Biochemist: Which surface of the target, an ABM domain-containing protein from Acidobacteriota, does this antibody Fv cover?

The target sequence: MFVALWEFEVKPGCEERFQKVHGPEGDWAKLFRSDANYQETRLLHDPEHPAMFLTLDFWASQQAYETFMTSHAAEYERLDAEGEKSTLRERKIGWFEQVDS

The starting Fv: VH: QVQLQQSGPGLVKPSQTLSLTCGISGDSISRSTAAWNWLRQSPSRGLEWLGRTYYSGKWFNDYAVSMKSRITINPDTSRNQFSLQLNSVTPEDTAVYYCARFAYLDDDDDDTLEVVWGRGTLVTVSS VL: QSVLTQPPSASGTPGQRVTISCSGSSSDVSGSKVNWYQQVPGKPPKLLIYYNDKRPSGVSDRFSGSKSGTSASLAISGLQSEDEADYYCEAYESLGTALVFGGGTKLTVL

Backbone model:
């Protein structure tokens, strides 16, 4: 299981709009669901710092994720540009693989 | 037109608590699209952000990591003001202290940031 | 704590164009919106540019901002004597919600 992990600082007052777009039923998840290798998106926030969010996007493999991003670059860029209107800062934490137990 | 009025003592002895207040006119401290900040400025350290308070269903605080152990910022909704308390001060805390309103305004096709600063209060920490 | 690097001074003659750079270590600038402030001696800072390249109402279009990679730039065209001031960049620190400022640039109009 491959995971793309992002951290965001959201503008005060934009938290609900950010959650709607980046949540598991939001525009990003809808774009990703067109690919069978996409698993899910999880949206986390810090309850003591409500402007701070993490998104975790789960995919079958890193290769599947990279292939999708190449194939859908224009759609990705459009959603990214729209999402930046709600944020002050966006940081890629990294790409991770789930450790099997 | 939003204005900020700062008040508090300008001289504090080492190890004591620095205490400042910022009054707000022309806006409500409970506006969810604004954050109420304290900053300071000194020749040796430049401009430093200390922390903020803001309302989002309840009151939240964010503090600079270097300040977390000594700082408290409190809103006072009945007086429409917010305060800074900085404990255990040293001469390195000597600075001009500013309060500031950062308003994150969202229109259909325009993102706007408005920033209003108080006039500043020189606080000297000296024995 | 992160620091944004600015040249300590800049100068120009009336009518010229001056640029002031702002660079940060790692991701402080590349992932963050950058704001710029003008400070006249004895007064508080004033917002000059926000969100990389936007101007507040009432700020002259002689001021412009840009961001590329880990660097941001403030440009002042048609330099005037009243532009003599200190200029600070500001970004959001990659660890949490902290604001971080550059060291400031003193602009002299010759």
């Amino acid at each position: 299981m491959f995971v793309a992990l992002w951290e965001f600082e959201v503008k005060p007052g934009c938290e609900e709009r950010f959650q709607k777009v980046h949540g598991p039923e939001g525009d990003w998840a809808k774009l990703f669901r067109s690919d069978a290798n996409y698993q899910e998106t999880r949206l986390l926030h810090d309850p003591e710092h409500p402007a701070m969010f993490l998104t975790l996007d789960f995919w079958a493999s890193q290769q599947a994720y990279e292939t999708f991003m190449t194939s859908h670059a224009a759609e990705y860029e459009r959603l990214d540009a729209e999402g930046e209107k709600s944020t002050l800062r966006e940081r890629k934490i990294g790409w991770f693989e789930q450790v099997d137990s | 037109q939003v204005q900020l009025q700062q008040s508090g003592p300008g001289l504090v002895k080492p190890s004591q608590t620095l205490s400042l207040t910022c009054g707000i006119s022309g806006d409500s401290i409970s506006r969810s699209t604004a954050a109420w900040n304290w900053l300071r400025q000194s020749p040796s350290r430049g401009l430093e952000w200390l922390g903020r308070t803001y309302y989002s269903g309840k009151w939240f605080n964010d503090y600079a990591v270097s300040m977390k152990s000594r700082i408290t910022i409190n809103p006072d909704t009945s007086r429409n003001q917010f305060s800074l308390q900085l404990n255990s001060v040293t001469p390195e805390d000597t600075a001009v202290y500013y309060c500031a309103r950062f308003a994150y305004l969202d229109d259909d096709d325009d993102d706007t940031l408005e920033v209003v600063w108080g006039r500043g209060t020189l606080v000297t920490v000296s024995s | 704590q992160s620091v944004l690097t600015q040249p300590p001074s800049a100068s120009g003659t009336p009518g010229q164009r001056v640029t002031i750079s702002c660079s940060g270590s790692s991701s402080d600038v590349s992932g963050s919106k950058v704001n710029w402030y003008q400070q006249v001696p004895g007064k508080p800072p004033k917002l000059l540019i926000y969100y990389n390249d936007k101007r507040p109402s009432g700020v002259s279009d002689r001021f412009s901002g840009s961001k590329s990679g880990t660097s941001a730039s403030l440009a002042i065209s048609g330099l005037q004597s009243e532009d003599e001031a200190d200029y600070y960049c500001e970004a959001y620190e990659s660890l949490g919600t902290a604001l971080v400022f550059g060291g400031g640039t003193k602009l002299t109009v010759l």

Structural biologist: A patch built from strand residues E9, M52 and L88 to R91, the loops around K11 and P50, and parts of nearby helices. Binder residues carry HC or LC for heavy or light chain, while unprefixed residues are the target's. Numbering runs sequentially along each chain. Every verdict on binding is computed from the interface of a predicted structure, with nothing measured.

Biochemist: Each round mutates the parent, the best design so far. First come LC S27N, G31L and Y92D. The serine grazes R91, the glycine hydrogen-bonds to E90 backbone to backbone, and the tyrosine rests on L88 and R89. Good idea or bad idea for binding?

Structural biologist: Bad idea; predicted binding drops. No reliable binding arrangement emerges, so there are no new contacts to interpret, and no single mutation can be blamed.

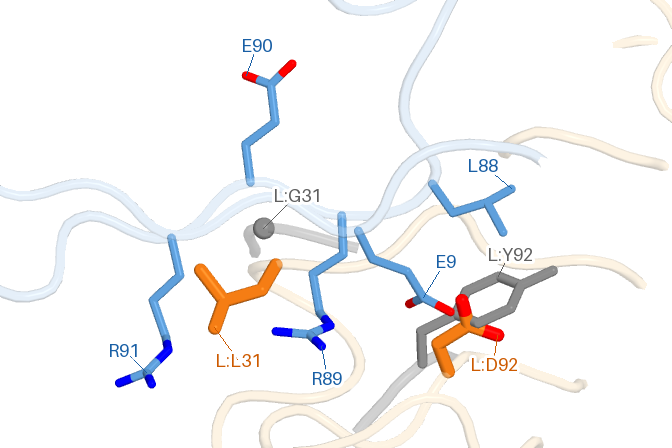
LC G31L and Y92D beside E9 and L88 to R91, with old side chains gray, new ones orange and target residues blue. Only one of the repeated predictions is pictured each time, with dashes for its possible hydrogen bonds; the text counts only contacts that most of the models share.

Biochemist: HC S56 brushes E15, and LC S32 skims L88 and R89, where LC Y92 rests. With HC S56Y, LC S32A and LC Y92G, is binding tighter or looser than the parent's?

Structural biologist: Looser, by prediction. HC Y56 meets G13 and E15, LC A32 touches R89, and the LC G92 backbone hydrogen-bonds to R89. However, LC E93 and LC G96 lose their backbone bonds to R89. Those losses, plus the missing ring against L88, may outweigh the gains.

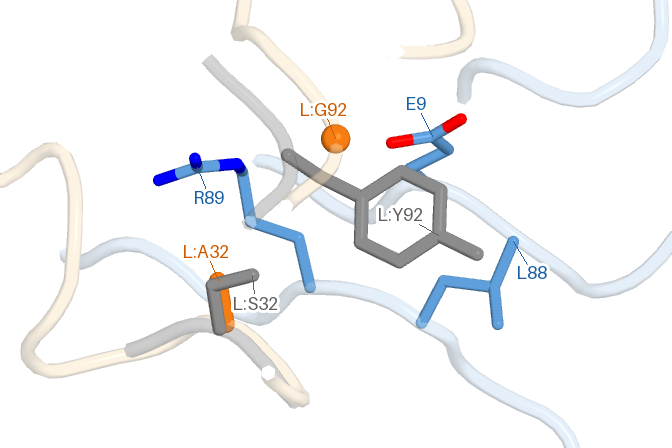
LC Y92G and S32A with target residues E9, L88 and R89.

Biochemist: Is LC Y92Q alone, replacing that ring against L88 and R89, likely to harm binding?

Structural biologist: No, it is predicted to be neutral, so the parent stays. Glutamine still lies against both residues and adds a hydrogen bond to E9. Apparently this position does not require an aromatic ring.

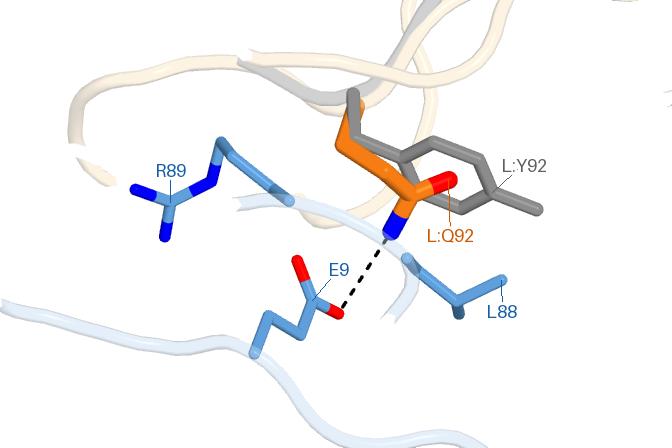
LC Y92Q with target residues E9, L88 and R89.

Biochemist: LC S32I and T97R change the serine skimming L88 and R89 and a threonine that sits against E9 and M52. Good idea or bad?

Structural biologist: Bad; predicted binding falls steeply. The Fv cannot be placed with confidence. Both replacements are bulkier, so crowding is possible, but there are no contacts to confirm it.

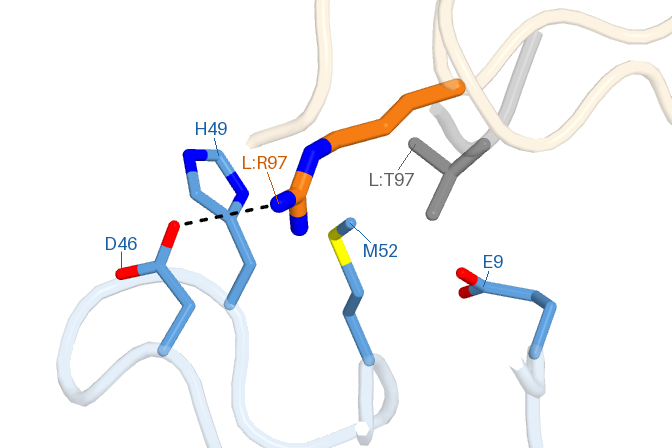
LC T97R with target residues E9, D46, H49 and M52.

Biochemist: HC Y104 lies across K11, P12 and L88, and the LC G96 backbone bonds to R89. Does HC Y104E with LC G96E bind more tightly or more loosely?

Structural biologist: Neither; it is expected to bind about as well, and is not kept. HC E104 retains only K11, LC E96 finds no lasting partner, and HC D106 loses its salt bridge to R17, while LC K33 gains packing against L88. That gain, and a negative charge near K11, may compensate.

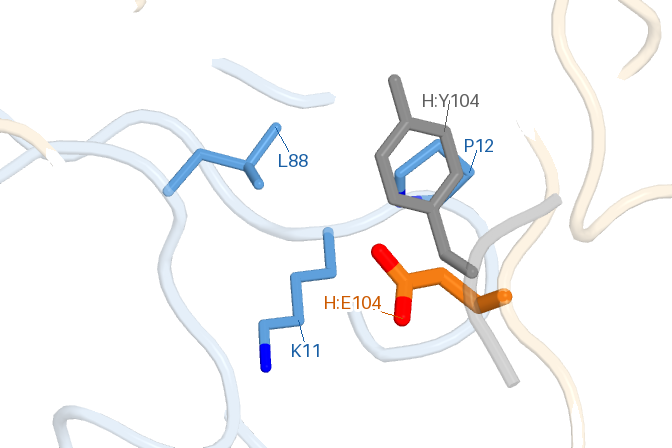
HC Y104E with target residues K11, P12 and L88.

Biochemist: Are LC S27G, Y51R and T97W likely to be harmful? The serine grazes R91, the tyrosine leans on K11, and the threonine touches E9 and M52.

Structural biologist: Yes, very harmful in the prediction, which yields no dependable complex. Arginine could repel K11, or tryptophan could be too large for its site, but these effects cannot be separated.

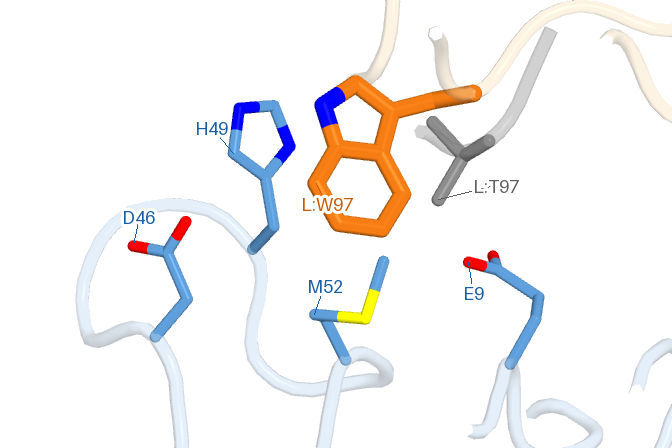
LC T97W with target residues E9, D46, H49 and M52.

Biochemist: Take LC G31D, E93S and T97P. The glycine and glutamate backbones bond to E90 and R89 respectively, and the threonine touches E9 and M52. Good idea or bad?

Structural biologist: Good idea; predicted affinity rises, and this becomes the parent. LC D31 keeps the E90 bond, forms a salt bridge with R89 and lies against R91. LC P97 nestles against H49 and M52. LC S93 only brushes R89, and LC G96 loses its bond there. An acid beside two arginines plausibly helps, though the credit belongs to the whole set.

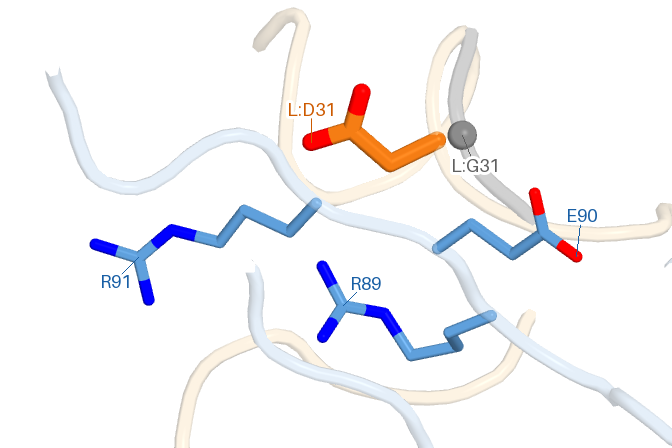
LC G31D with target residues R89, E90 and R91.

Biochemist: HC F60 rests on P50, and HC D106 pairs with R17. Do HC F60Y and D106S tighten or loosen binding?

Structural biologist: They tighten it in the prediction, and both join the parent. HC Y60 still rests on P50, while HC S106 trades the salt bridge for a hydrogen bond to the K85 backbone. The bridge seems dispensable, but these contacts do not clearly explain the gain.

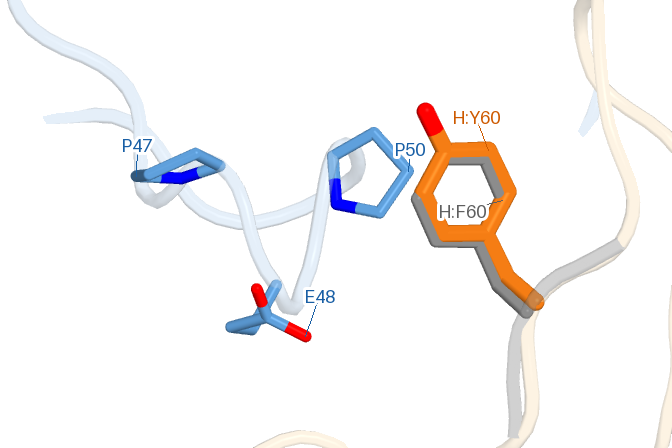
HC F60Y with target residues P47, E48 and P50.

Biochemist: Are HC S106V, HC T112E and LC P97L likely to hurt? The serine bonds to K85, the threonine has no stable target contact, and the proline touches H49 and M52.

Structural biologist: No, the computed effect is neutral, and the parent stands. HC V106 contacts C14, R17 and K85, while HC E112 and LC L97 engage nothing consistently. Elsewhere, HC D108 pairs with R17, HC D111 reaches K85, and HC Y54 shifts from P50 to P12. R89 loses its salt bridge to LC D31 and a hydrogen bond to the LC Y92 backbone. Gains and losses probably cancel.

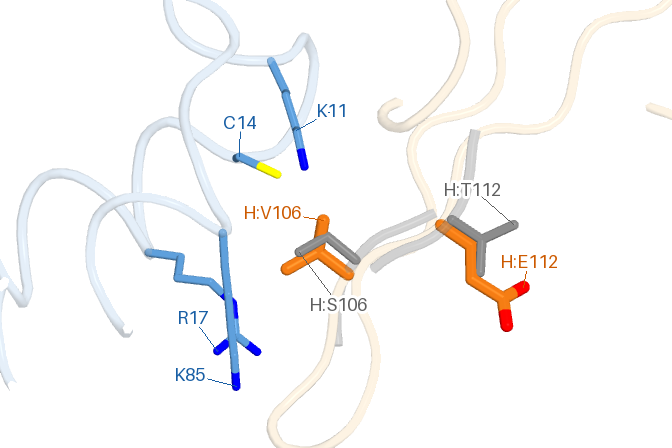
HC S106V and T112E with target residues K11, C14, R17 and K85.

Biochemist: LC Y92R replaces the tyrosine that lies on L88 and R89 and makes that backbone bond. Good idea or bad?

Structural biologist: Good idea; modelled affinity rises, making this the parent. Arginine keeps the packing against L88 and R89 and forms a salt bridge with E9, which LC P97 now touches too. Its long hydrocarbon stem probably substitutes for the ring, while its tip supplies a charge that tyrosine and glutamine lack.

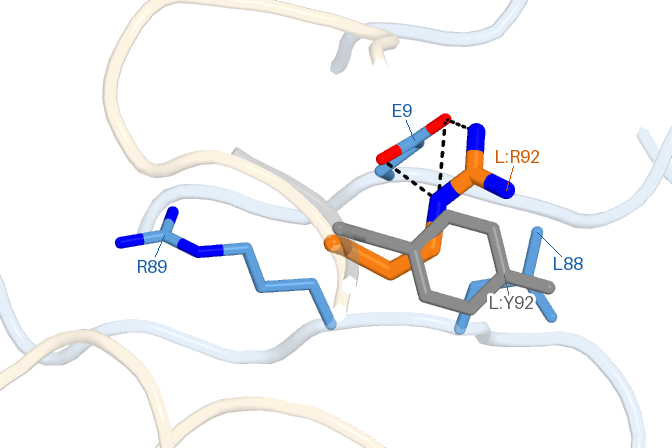
LC Y92R with target residues E9, L88 and R89.

Biochemist: LC G96 now just grazes E9. Does LC G96N bind more tightly or more loosely than the parent?

Structural biologist: More loosely, the prediction says. Asparagine only brushes H49, so the contacts offer little explanation. Glycine may suit this loop's shape, although glutamate here is tolerated alongside HC Y104E in the starting design.

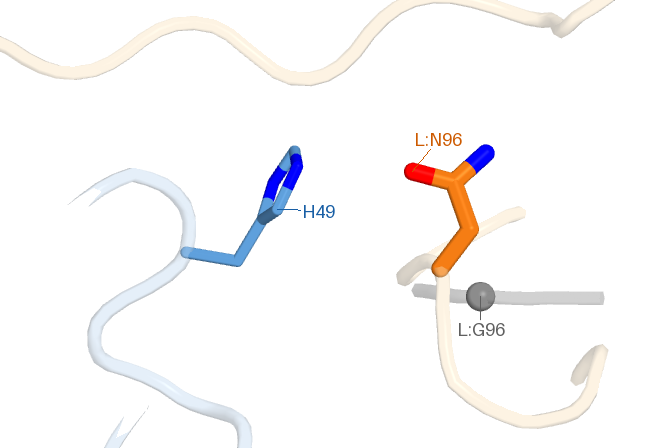
LC G96N with target residue H49.

Biochemist: Is HC Y104M with LC P97T likely to be harmful? The tyrosine spans K11, P12 and L88, and the proline meets E9, H49 and M52.

Structural biologist: Yes, a large loss is predicted. Methionine keeps P12 and L88 but misses K11, threonine keeps only M52, and a backbone bond between HC S32 and G13 disappears. Thinner contact at several sites may add up, since other replacements at both positions appear in neutral combinations.

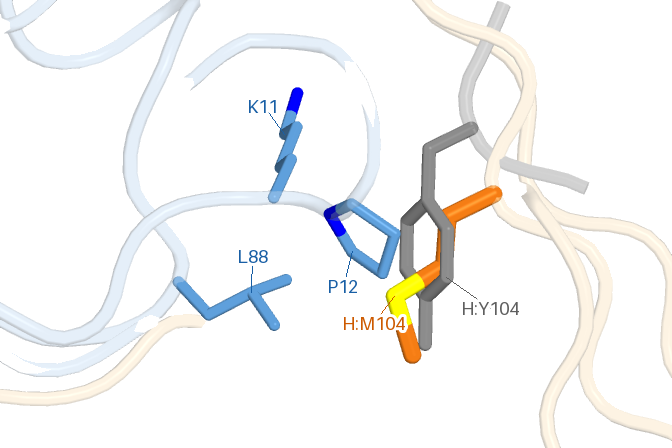
HC Y104M with target residues K11, P12 and L88.

Biochemist: What about LC S32R, at the serine that skims L88 and R89: good idea or bad?

Structural biologist: Bad idea; computed binding drops sharply. The arginine presses against R89, and the LC S93 backbone gains a bond there, but LC D31 loses its packing and salt bridge with R89 and its bond to E90. A bulky positive neighbor apparently disrupts the aspartate's hold.

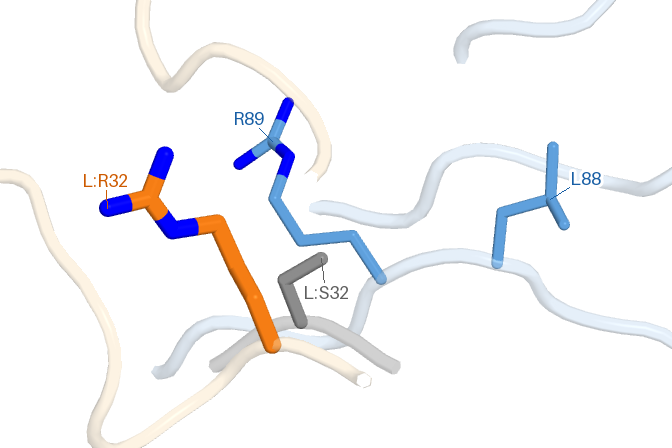
LC S32R with target residues L88 and R89.

Biochemist: On the other chain, HC S32 bonds backbone to backbone with G13. Is HC S32L tighter or looser?

Structural biologist: Neither; predicted binding is about the same, so serine stays. Leucine makes only glancing contact with P12 and G13, while HC D62 gains a hydrogen bond to H49, perhaps offsetting the lost one.

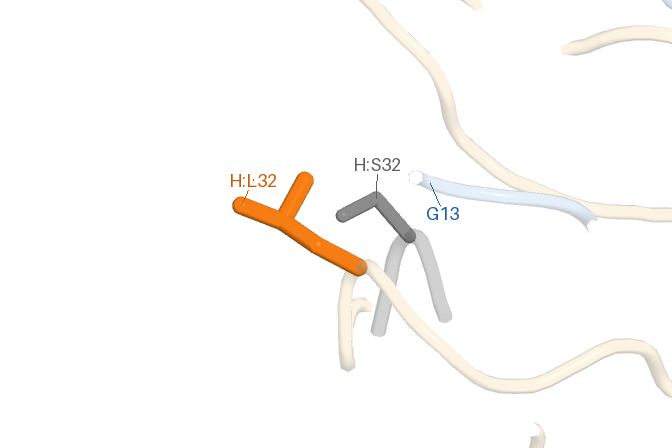
HC S32L with target residue G13.

Biochemist: LC D31 lies along R89, E90 and R91, with its salt bridge and backbone bond. Is LC D31E likely to do harm?

Structural biologist: No, it is modelled as neutral, and aspartate stays. Glutamate preserves the R89 bridge, the E90 backbone bond and contact with both arginines. Charge seems to matter more here than exact length.

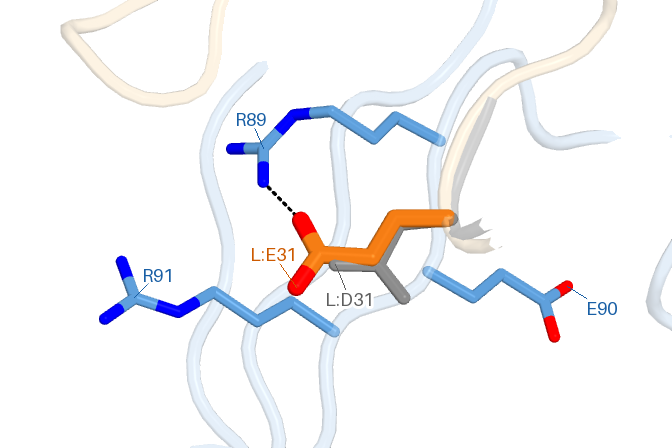
LC D31E with target residues R89, E90 and R91.

Biochemist: LC D31G, S32P and K33Y replace that aspartate, the serine skimming L88 and R89, and a lysine that hydrogen-bonds to the backbones of E84, T87 and L88 but sits near the like-charged K11. Good idea or bad?

Structural biologist: Bad; expected binding is far weaker, with no trustworthy placement of the Fv. Relieving repulsion may count for little against losing the salt bridge and the lysine's bonds, and proline could distort the loop. The individual effects are unresolved.

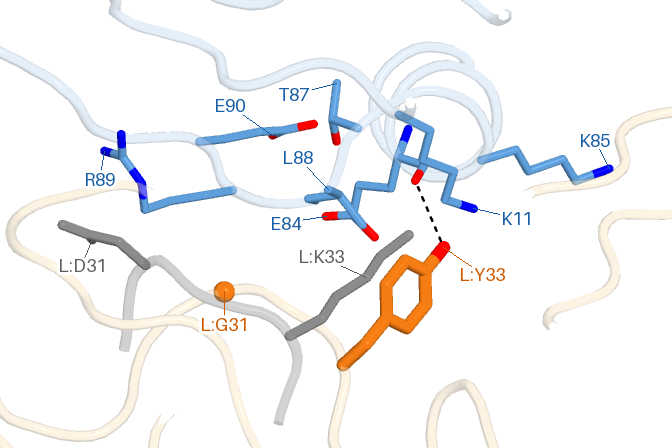
LC K33Y and D31G with target residues K11, E84, K85 and T87 to E90.

Biochemist: HC Y54 rests on P50, LC Y51 on K11, and LC R92 on L88 and R89 while pairing with E9. Do HC Y54K, LC Y51W and LC R92Y make binding tighter or looser?

Structural biologist: Much looser, by prediction. HC K54 only grazes P12, P50 and A51, LC W51 covers K11 and L88, and LC Y92 keeps its packing without the E9 bridge. New HC contacts form with E48, H49 and R17, but backbone bonds to G13 and K85 vanish, as does LC D31's packing against R89. Reversing the favorable arginine probably explains part of the drop.

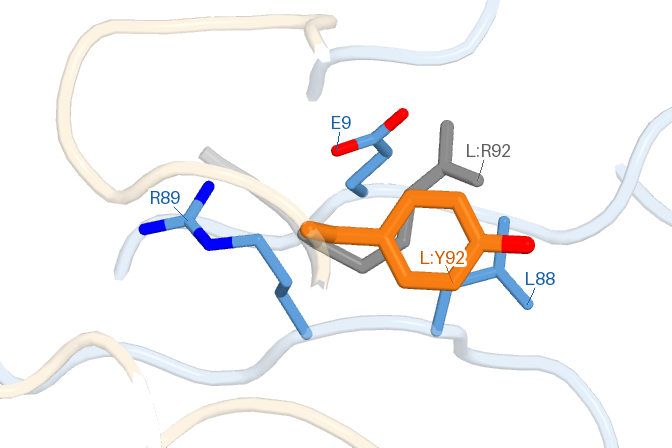
LC R92Y with target residues E9, L88 and R89.

Biochemist: Which design comes out best overall?

Structural biologist: The parent from round ten, carrying HC F60Y and D106S with LC G31D, Y92R, E93S and T97P. It is predicted to bind far better than the start, with a confidently modelled interface.

Its sequence: VH: QVQLQQSGPGLVKPSQTLSLTCGISGDSISRSTAAWNWLRQSPSRGLEWLGRTYYSGKWYNDYAVSMKSRITINPDTSRNQFSLQLNSVTPEDTAVYYCARFAYLSDDDDDTLEVVWGRGTLVTVSS VL: QSVLTQPPSASGTPGQRVTISCSGSSSDVSDSKVNWYQQVPGKPPKLLIYYNDKRPSGVSDRFSGSKSGTSASLAISGLQSEDEADYYCEARSSLGPALVFGGGTKLTVL

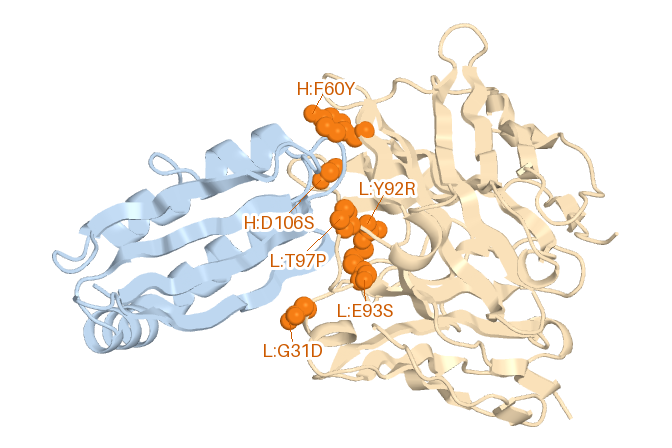
The whole final complex, with the target pale blue, the binder pale orange and side chains that differ from the start as orange spheres.

Biochemist: So what does this target want from a binder?

Structural biologist: The predictions favor matched charges around the L88 to R91 strand. That means an acid of either length at LC 31 for R89, and arginine at LC 92 to lie on L88 and R89 while reaching E9, the only gain traced to a single mutation. They also favor a small residue at LC 32, lysine at LC 33 bonding to the target's backbone, glycine at LC 96, and a compact proline at LC 97 against E9, H49 and M52.

Around that core, with less direct evidence, the favored design sets HC Y54 and Y60 against P50, and surrounds K11 with the rings of HC Y104 and LC Y51 and the acid HC D111. The predictions disfavor combinations that put arginine or tryptophan at LC 97, or glycine or aspartate at LC 92. Above all, they argue against a bulky positive residue at LC 32, beside the acid that holds R89.